A binder for this site had to cover a largely hydrophobic patch of helices, pair with an exposed β-strand, and accommodate the charged side chains around both. The target was a segment of an AMP-dependent synthetase/ligase domain-containing protein from Rhipicephalus, and the starting design was an 81-residue minibinder.

Target sequence: MDVLLFKVDGVERLTRRELFLRIQRYAAGFQQHGVSAGDRVCVHLSNSLDNVAAMYGCIFAGACLVLAKTSLTEGELRYQMEDSDSTHVLSDVQFANKVKKAAASLALKVQ

Starting binder sequence: QDFNLDIFIRTFKDLIKYAIENKDSGIDLKEILKQPIIFADEDSGKSKEYDFEDFNSDDMKEIIELVEEDDEEKKKKKKKH

Computed backbone of the complex, before any changes:
Amino acid sequence: MDVLLFKVDGVERLTRRELFLRIQRYAAGFQQHGVSAGDRVCVHLSNSLDNVAAMYGCIFAGACLVLAKTSLTEGELRYQMEDSDSTHVLSDVQFANKVKKAAASLALKVQ
Amino acid sequence: QDFNLDIFIRTFKDLIKYAIENKDSGIDLKEILKQPIIFADEDSGKSKEYDFEDFNSDDMKEIIELVEEDDEEKKKKKKKH
Repeated sequence: MDVLLFKVDGVERLTRRELFLRIQRYAAGFQQHGVSAGDRVCVHLSNSLDNVAAMYGCIFAGACLVLAKTSLTEGELRYQMEDSDSTHVLSDVQFANKVKKAAASLALKVQ
Repeated sequence: QDFNLDIFIRTFKDLIKYAIENKDSGIDLKEILKQPIIFADEDSGKSKEYDFEDFNSDDMKEIIELVEEDDEEKKKKKKKH
């Protein structure tokens, strides 16, 4: 009954229960940060197990998942967030400078 | 390092099954399927919205069926009054 998950460079294993609990924790976190049903959350994350759990947490919170490739430049990310009417952005610390600059011109919440 | 949609949908199916089996979740599965997934068109860079039902995959078809069956069971419970 174990869930087989992968990241870009390999395969990780996590039980379905463990994954689901992480997803529920992320969903509650999104709701506590003001994400409401139908809000558009821009997800700018690498493909890791924990980042996959965050993406599902966004979905289970009732938000619309806006997928932004990690290869996007600051300008491209800003365009996608503006064009998608994103209200929140979720990203890794390694992209924080790019994301904060992109969001600053759009008055978006940075998560 | 691009998003892999097929693997995402397969994993989503497993999670939906788990959520249905665990009745304490409180998650409204039919409601979450109403929200689209959005990503940029590679050619234009403009956002494109994809409803879950628009994905042509066996995994997604099964997800839709599972959620519909779960919703029908919830309706049957309401009719027991």

All structures and binding effects here were predictions from computer models of the interface, and none was measured. Each trial altered the parent sequence, meaning the best binder found up to that point.

## Trial 1: Asn4Asp

Asn4 lay in the binder's N-terminal loop and had no lasting contact with the target. Against the parent sequence, Asn4Asp likely tied on predicted binding. The aspartate found no partner either, which suggested that a negative charge here had little to attract or repel. The substitution was not kept.

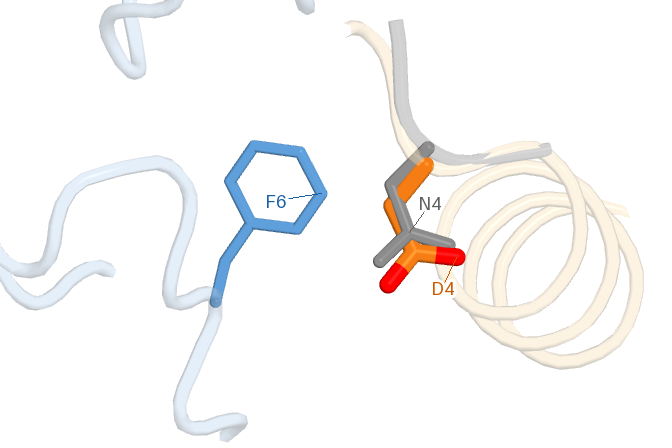
Asn4Asp near the target's Phe6, with the old side chain in gray, the new one in orange and target residues in blue. These views use one predicted model apiece and draw its polar contacts as dashes; the text counts only contacts that most of the models share.

## Trial 2: Ile38Pro

Ile38, in the binder's first strand, rested against the target's Arg40 and Val66, while its backbone hydrogen-bonded to that of the target's Leu65 and Leu67. The binder carrying Ile38Pro was predicted to bind far more weakly than the parent sequence and was discarded. The model could not place it reliably on the target. Proline lacks an amide hydrogen and restricts the backbone, so it probably disrupted the pairing between the strands.

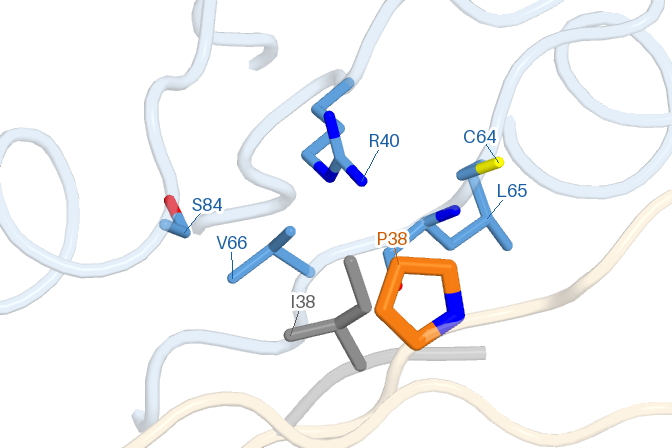
Ile38Pro with the target's Arg40, Cys64, Leu65, Val66 and Ser84.

## Trial 3: Leu15Val

Leu15, on the binder's first helix, sat among the target's Leu19, Ile23, Tyr56 and Phe60. With Leu15Val in place, the binder was predicted to outbind the parent sequence. Valine reached the same residues, while the binder's Phe8 gained the target's Val52 and the binder's Ile27 lost the target's Phe20. The shorter side chain may have let the helix settle more comfortably while keeping the patch covered. This variant became the parent sequence.

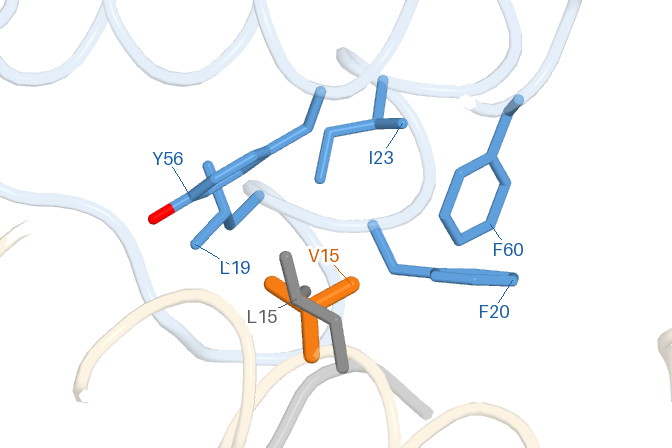
Leu15Val among the target's Leu19, Phe20, Ile23, Tyr56 and Phe60.

## Trial 4: Gln1Thr/Glu49Asp

The binder's Gln1 had no steady partner, whereas Glu49, in its second strand, formed a salt bridge with the target's Arg40. Gln1Thr/Glu49Asp was classed as reducing predicted affinity and was dropped. Neither new residue held a target contact, and the binder's Ser47 no longer rested on the target's Ser84. Aspartate, a methylene shorter than glutamate, may have been unable to reach the arginine, although the two substitutions were not tested apart.

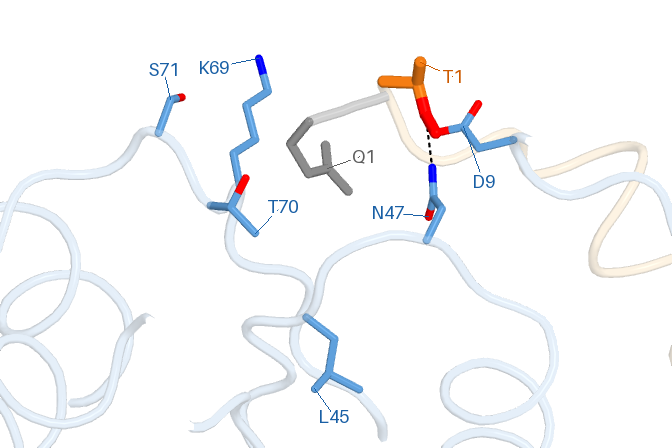
Gln1Thr with the target's Asp9, Leu45, Asn47, Lys69, Thr70 and Ser71.

## Trial 5: Phe12Tyr

Phe12, on the binder's first helix, lay against the target's Tyr56 and Phe60 and shared a backbone hydrogen bond with that tyrosine. With Phe12Tyr, the modelled binder appeared to hold the target far less tightly, and it was set aside. Tyrosine kept the same contacts, so these did not explain the loss. One possibility was that the added hydroxyl was crowded, or buried without a hydrogen-bonding partner.

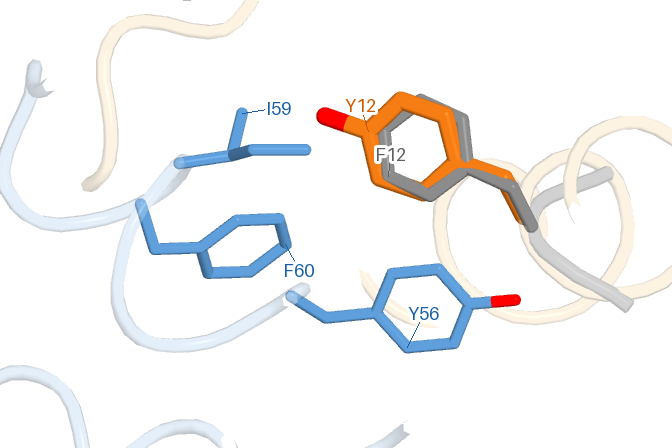
Phe12Tyr beside the target's Tyr56, Ile59 and Phe60.

## Trial 6: Ile38Leu

The binder's Ile38 still paired with the target's strand and touched its Arg40 and Val66. Against the parent sequence, Ile38Leu likely lost on predicted binding and was not retained. Leucine preserved the backbone hydrogen bonds and the Val66 contact, but traded Arg40 for the target's Ser84, which the binder's Ser47 ceased to touch. Isoleucine's β-branched shape probably suited both the strand and the available space better. Taken with the proline result, this suggested that backbone pairing and side-chain shape each mattered.

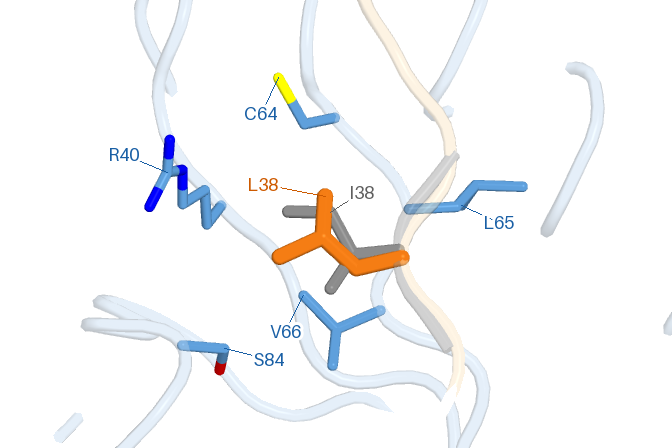
Ile38Leu with the target's Arg40, Cys64, Leu65, Val66 and Ser84.

## Trial 7: Phe3Ala/Phe8Trp

Phe3, in the binder's N-terminal loop, touched the target's Met55 and Leu67. Phe8, on the first helix, touched the target's Val52, Met55 and Tyr56. The binder carrying Phe3Ala/Phe8Trp underperformed the parent sequence in predicted binding and was dropped.

Ala3 made no steady contact. Trp8 kept the packing and backbone hydrogen bond with Tyr56 and reached the target's Ile59, but left Val52 and Met55. The binder's Asp2 also lost its backbone hydrogen bond with the target's Asn47. Removing one ring and enlarging the other plausibly loosened this end of the interface, though neither change could be blamed individually.

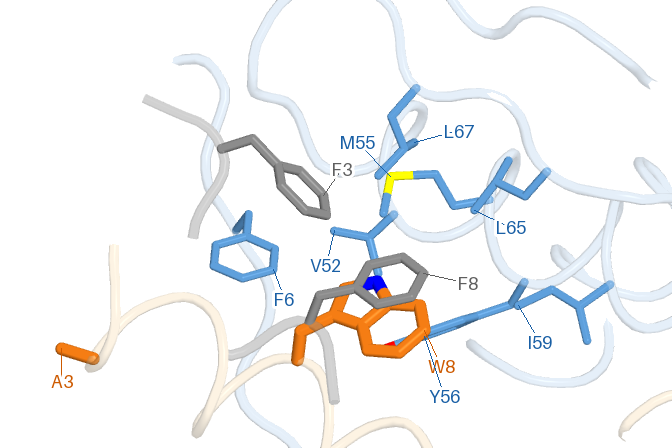
Phe3Ala/Phe8Trp with target residues including Val52, Met55, Tyr56, Ile59 and Leu67.

## Trial 8: Gln1Ser/Asn4Asp

In the binder's N-terminal loop, Gln1 had no stable contact and Asn4 only grazed the target's Asn47. With Gln1Ser/Asn4Asp in place, the binder was expected to outbind the parent sequence. Ser1 now brushed Asn47, while Asp4 had no steady partner. Such faint contacts did little to explain the gain. Asn4Asp alone had been neutral in the predictions, hinting at a role for serine, but that trial used an earlier parent and serine was never tried alone. Both substitutions joined Val15 in the new parent sequence.

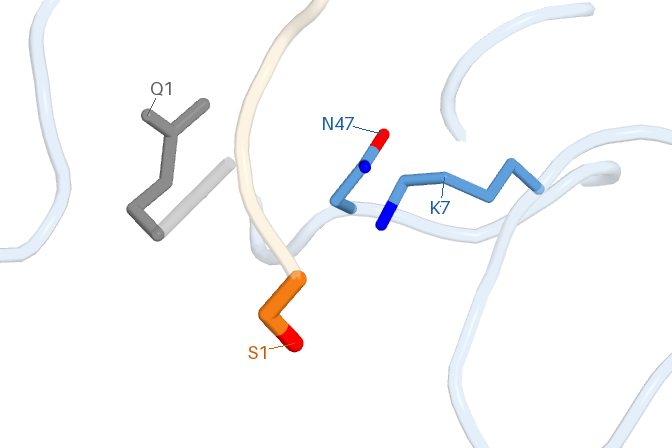
Gln1Ser near the target's Lys7 and Asn47, with the old binder laid onto the new pose.

## Trial 9: Lys17Glu/Phe52His

Lys17, on the binder's first helix, did not engage the target, while Phe52, in a binder loop, leaned on the target's Ile59. Lys17Glu/Phe52His fell into the affinity-reducing class in the predictions and was not kept. Neither new residue held a target contact, although the binder's Phe8 picked up Ile59 and its Ile38 picked up the target's Cys64. The more polar histidine may have been a poor partner for isoleucine, but the charge reversal at position 17 could also have contributed.

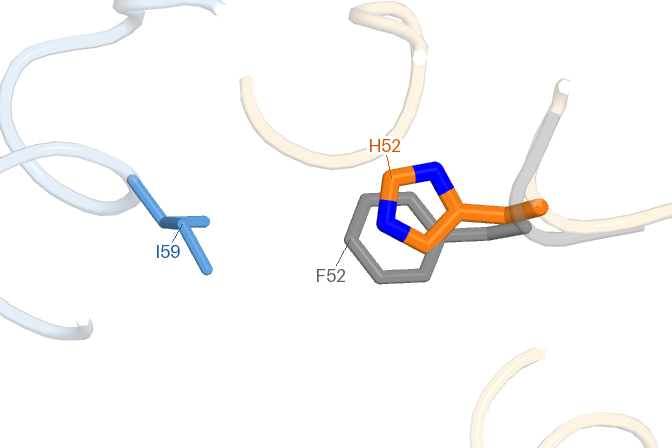
Phe52His near the target's Ile59.

## Trial 10: Ala19Leu

Ala19, on the binder's first helix, faced the rings of the target's Phe20 and Phe60. With Ala19Leu, the binder was computed to bind less tightly, so the parent sequence stood. Leucine touched the same rings. The binder's Phe8 gained the target's Ile59 and its Ile27 gained Phe20, but its Ile16 lost Phe60. The extra bulk probably shifted the helix at a spot where a methyl group already fitted.

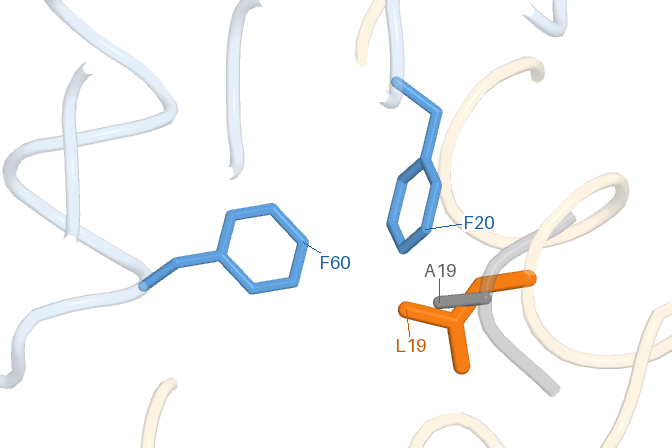
Ala19Leu against the target's Phe20 and Phe60.

## Trial 11: Phe12Leu/Ile63Val

In this parent, the binder's Phe12 touched the target's Tyr56, Ile59 and Phe60, while Ile63, on the binder's third helix, had no target contact. Against the parent sequence, Phe12Leu/Ile63Val likely lost on predicted binding and was discarded.

Leu12 retained only the packing and backbone hydrogen bond with Tyr56, and Val63 stayed off the target. The binder's Phe8 gained Ile59, while its Ile16 lost Phe60. Leucine seemed too small to span the surface that the ring had covered, though an effect of Val63 on the binder's fold was not excluded.

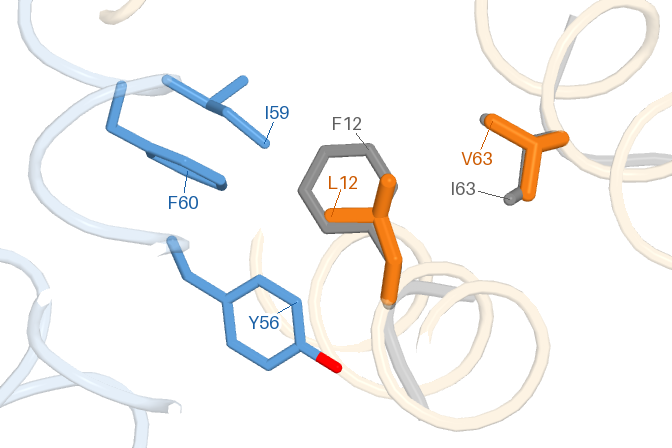
Phe12Leu/Ile63Val, shown with the target's Tyr56, Ile59 and Phe60.

## Trial 12: Phe8Ile/Ala19Glu

On the binder's first helix, Phe8 covered the target's Val52, Met55 and Tyr56, and Ala19 met the target's Phe20 and Phe60. The binder carrying Phe8Ile/Ala19Glu fell far below the parent sequence in predicted binding and was dropped. No trustworthy arrangement of the complex emerged. Isoleucine removed a broad aromatic surface, and glutamate brought bulk and charge to a snug nonpolar site. Either change, or both, could have been responsible.

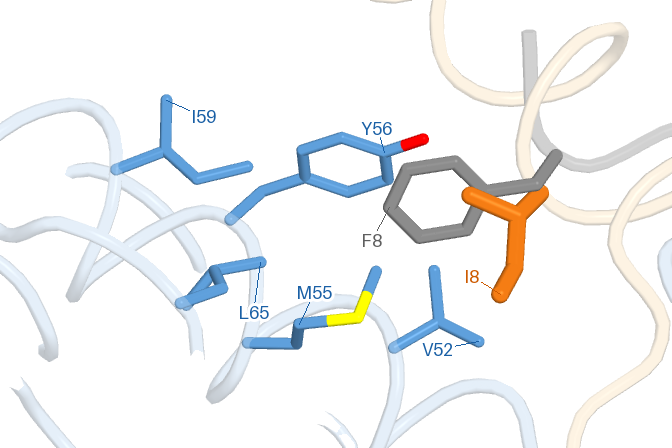
Phe8Ile with the target's Val52, Met55, Tyr56, Ile59 and Leu65.

## Trial 13: Phe52His

The binder's Phe52, which rested on the target's Ile59, was now changed alone. With Phe52His in place, the binder appeared to underperform the parent sequence in modelled binding and was not kept. Histidine again lost Ile59, while the binder's Phe3 gained the target's Met55 and its Ile38 gained the target's Cys64. This substitution was therefore enough to lower predicted binding without Lys17Glu, probably because the smaller, polar ring covered the isoleucine poorly.

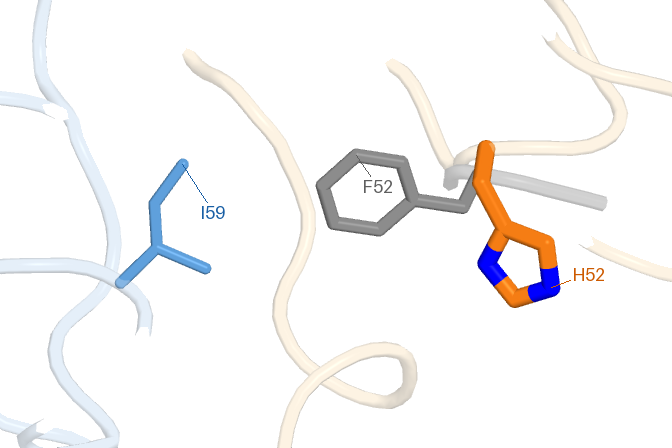
Phe52His, as a single substitution, beside the target's Ile59.

## Trial 14: Gln35Ile/Asp70Tyr

Gln35, in the loop before the binder's first strand, lay against the target's Ala63 and Cys64. Asp70, on the binder's third helix, had no target contact. Gln35Ile/Asp70Tyr was classed as lowering predicted affinity and was set aside.

Ile35 kept Cys64 but exchanged Ala63 for the target's Gly62, and Tyr70 made no contact. The binder's Phe3 gained the target's Met55, while its Ile16 and Phe52 lost the target's Phe60 and Ile59, respectively. A branched side chain may have displaced the loop, but this pair alone could not establish that.

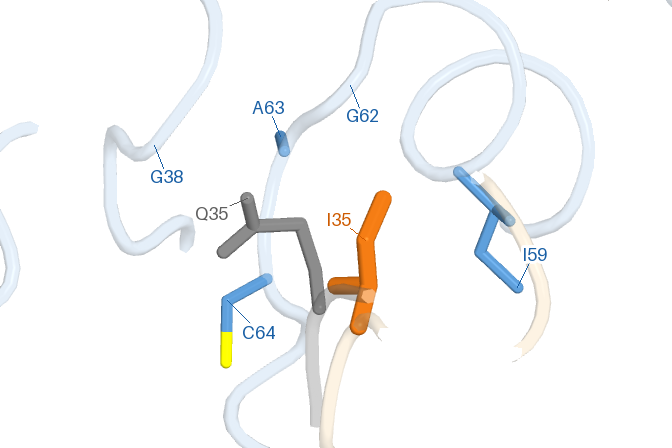
Gln35Ile with the target's Gly38, Ile59, Gly62, Ala63 and Cys64.

## Trial 15: Gln35Ile

The binder's Gln35, next to the target's Ala63 and Cys64, was then replaced by itself. With Gln35Ile, the binder was predicted to bind less tightly, and the parent sequence remained. The contact changes of the previous trial recurred, including the losses at the target's Ile59 and Phe60, and the binder's Val15 additionally reached the target's Phe20. Asp70Tyr was thus not needed for the decline. Flexible, polar glutamine probably fitted this loop better than a branched hydrocarbon.

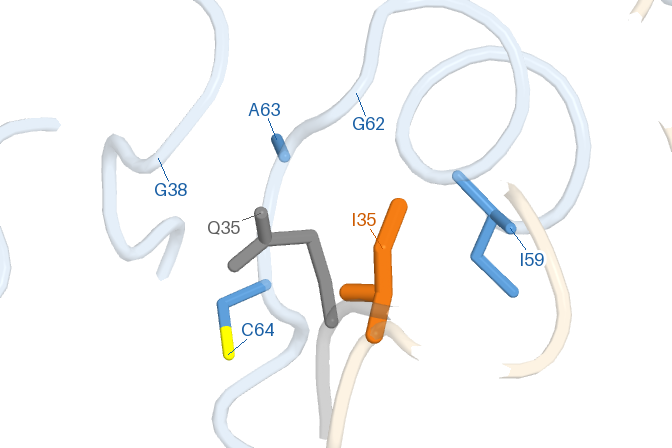
Gln35Ile, as a single substitution, near the target's Gly38, Ile59, Gly62, Ala63 and Cys64.

## Trial 16: Leu29Met/Gly45Asn

Leu29, on the binder's second helix, touched the target's Phe60, and Gly45, in the binder's second strand, skimmed the target's Tyr79. Against the parent sequence, Leu29Met/Gly45Asn likely lost on predicted binding and was not retained.

Met29 no longer held Phe60, and Asn45 only brushed the target's Tyr79 and Gln80. The binder's Ser47 gained a hydrogen bond to Gln80, and its Ile38 reached the target's Cys64. Lost packing on Phe60 or the loss of glycine's backbone freedom may have outweighed these gains, but the two were not separated.

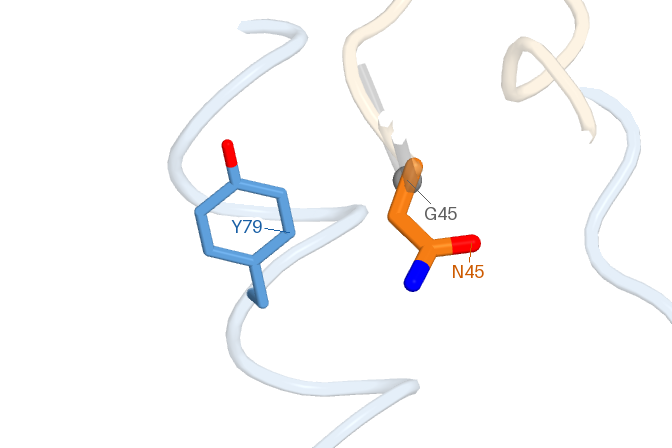
Gly45Asn beside the target's Tyr79.

## The resulting design

The best design was the one from trial 8, carrying Gln1Ser/Asn4Asp/Leu15Val. It was predicted to bind far better than the starting design, and its interface was modelled with confidence.

Final binder sequence: SDFDLDIFIRTFKDVIKYAIENKDSGIDLKEILKQPIIFADEDSGKSKEYDFEDFNSDDMKEIIELVEEDDEEKKKKKKKH

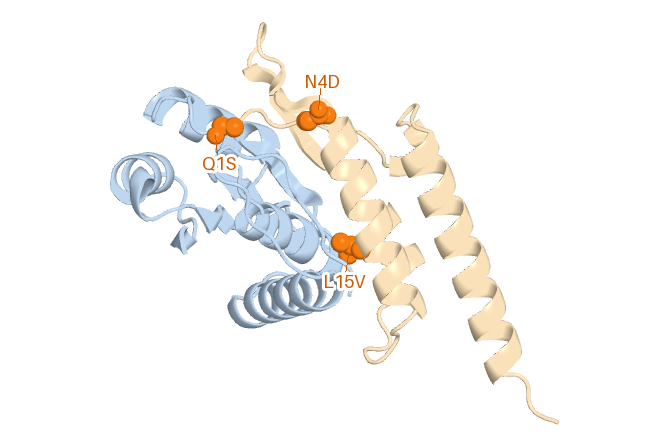
The whole final complex, with the target in pale blue, the binder in pale orange and the side chains that differ from the start as orange spheres.

## What this target wanted from a binder

The predictions favored a closely fitted nonpolar face over the target's Met55, Tyr56, Ile59, Phe60 and Phe20. On the binder, this meant phenylalanine at 12 and 52, and small hydrophobic residues at 15 (valine) and 19 (alanine). Phe3, Phe8 and Leu29 also seemed worth keeping, although they were changed only in pairs.

Along the target's Leu65 to Leu67, the predictions favored an intact partner strand with isoleucine at binder position 38, and glutamine at 35 in the loop before it. Polar contacts bordered the final model: the binder's Glu21, Glu42 and Ser47 met the target's Arg16, Lys69 and Asp83, respectively, though none was itself varied. Ser1 and Asp4 were favored together for reasons that remained unclear.

The changes to avoid, according to the predictions, were above all proline in the pairing strand and a hydroxyl on the ring at 12. Histidine at 52, extra bulk at 19, leucine at 38 and isoleucine at 35 were also disfavored.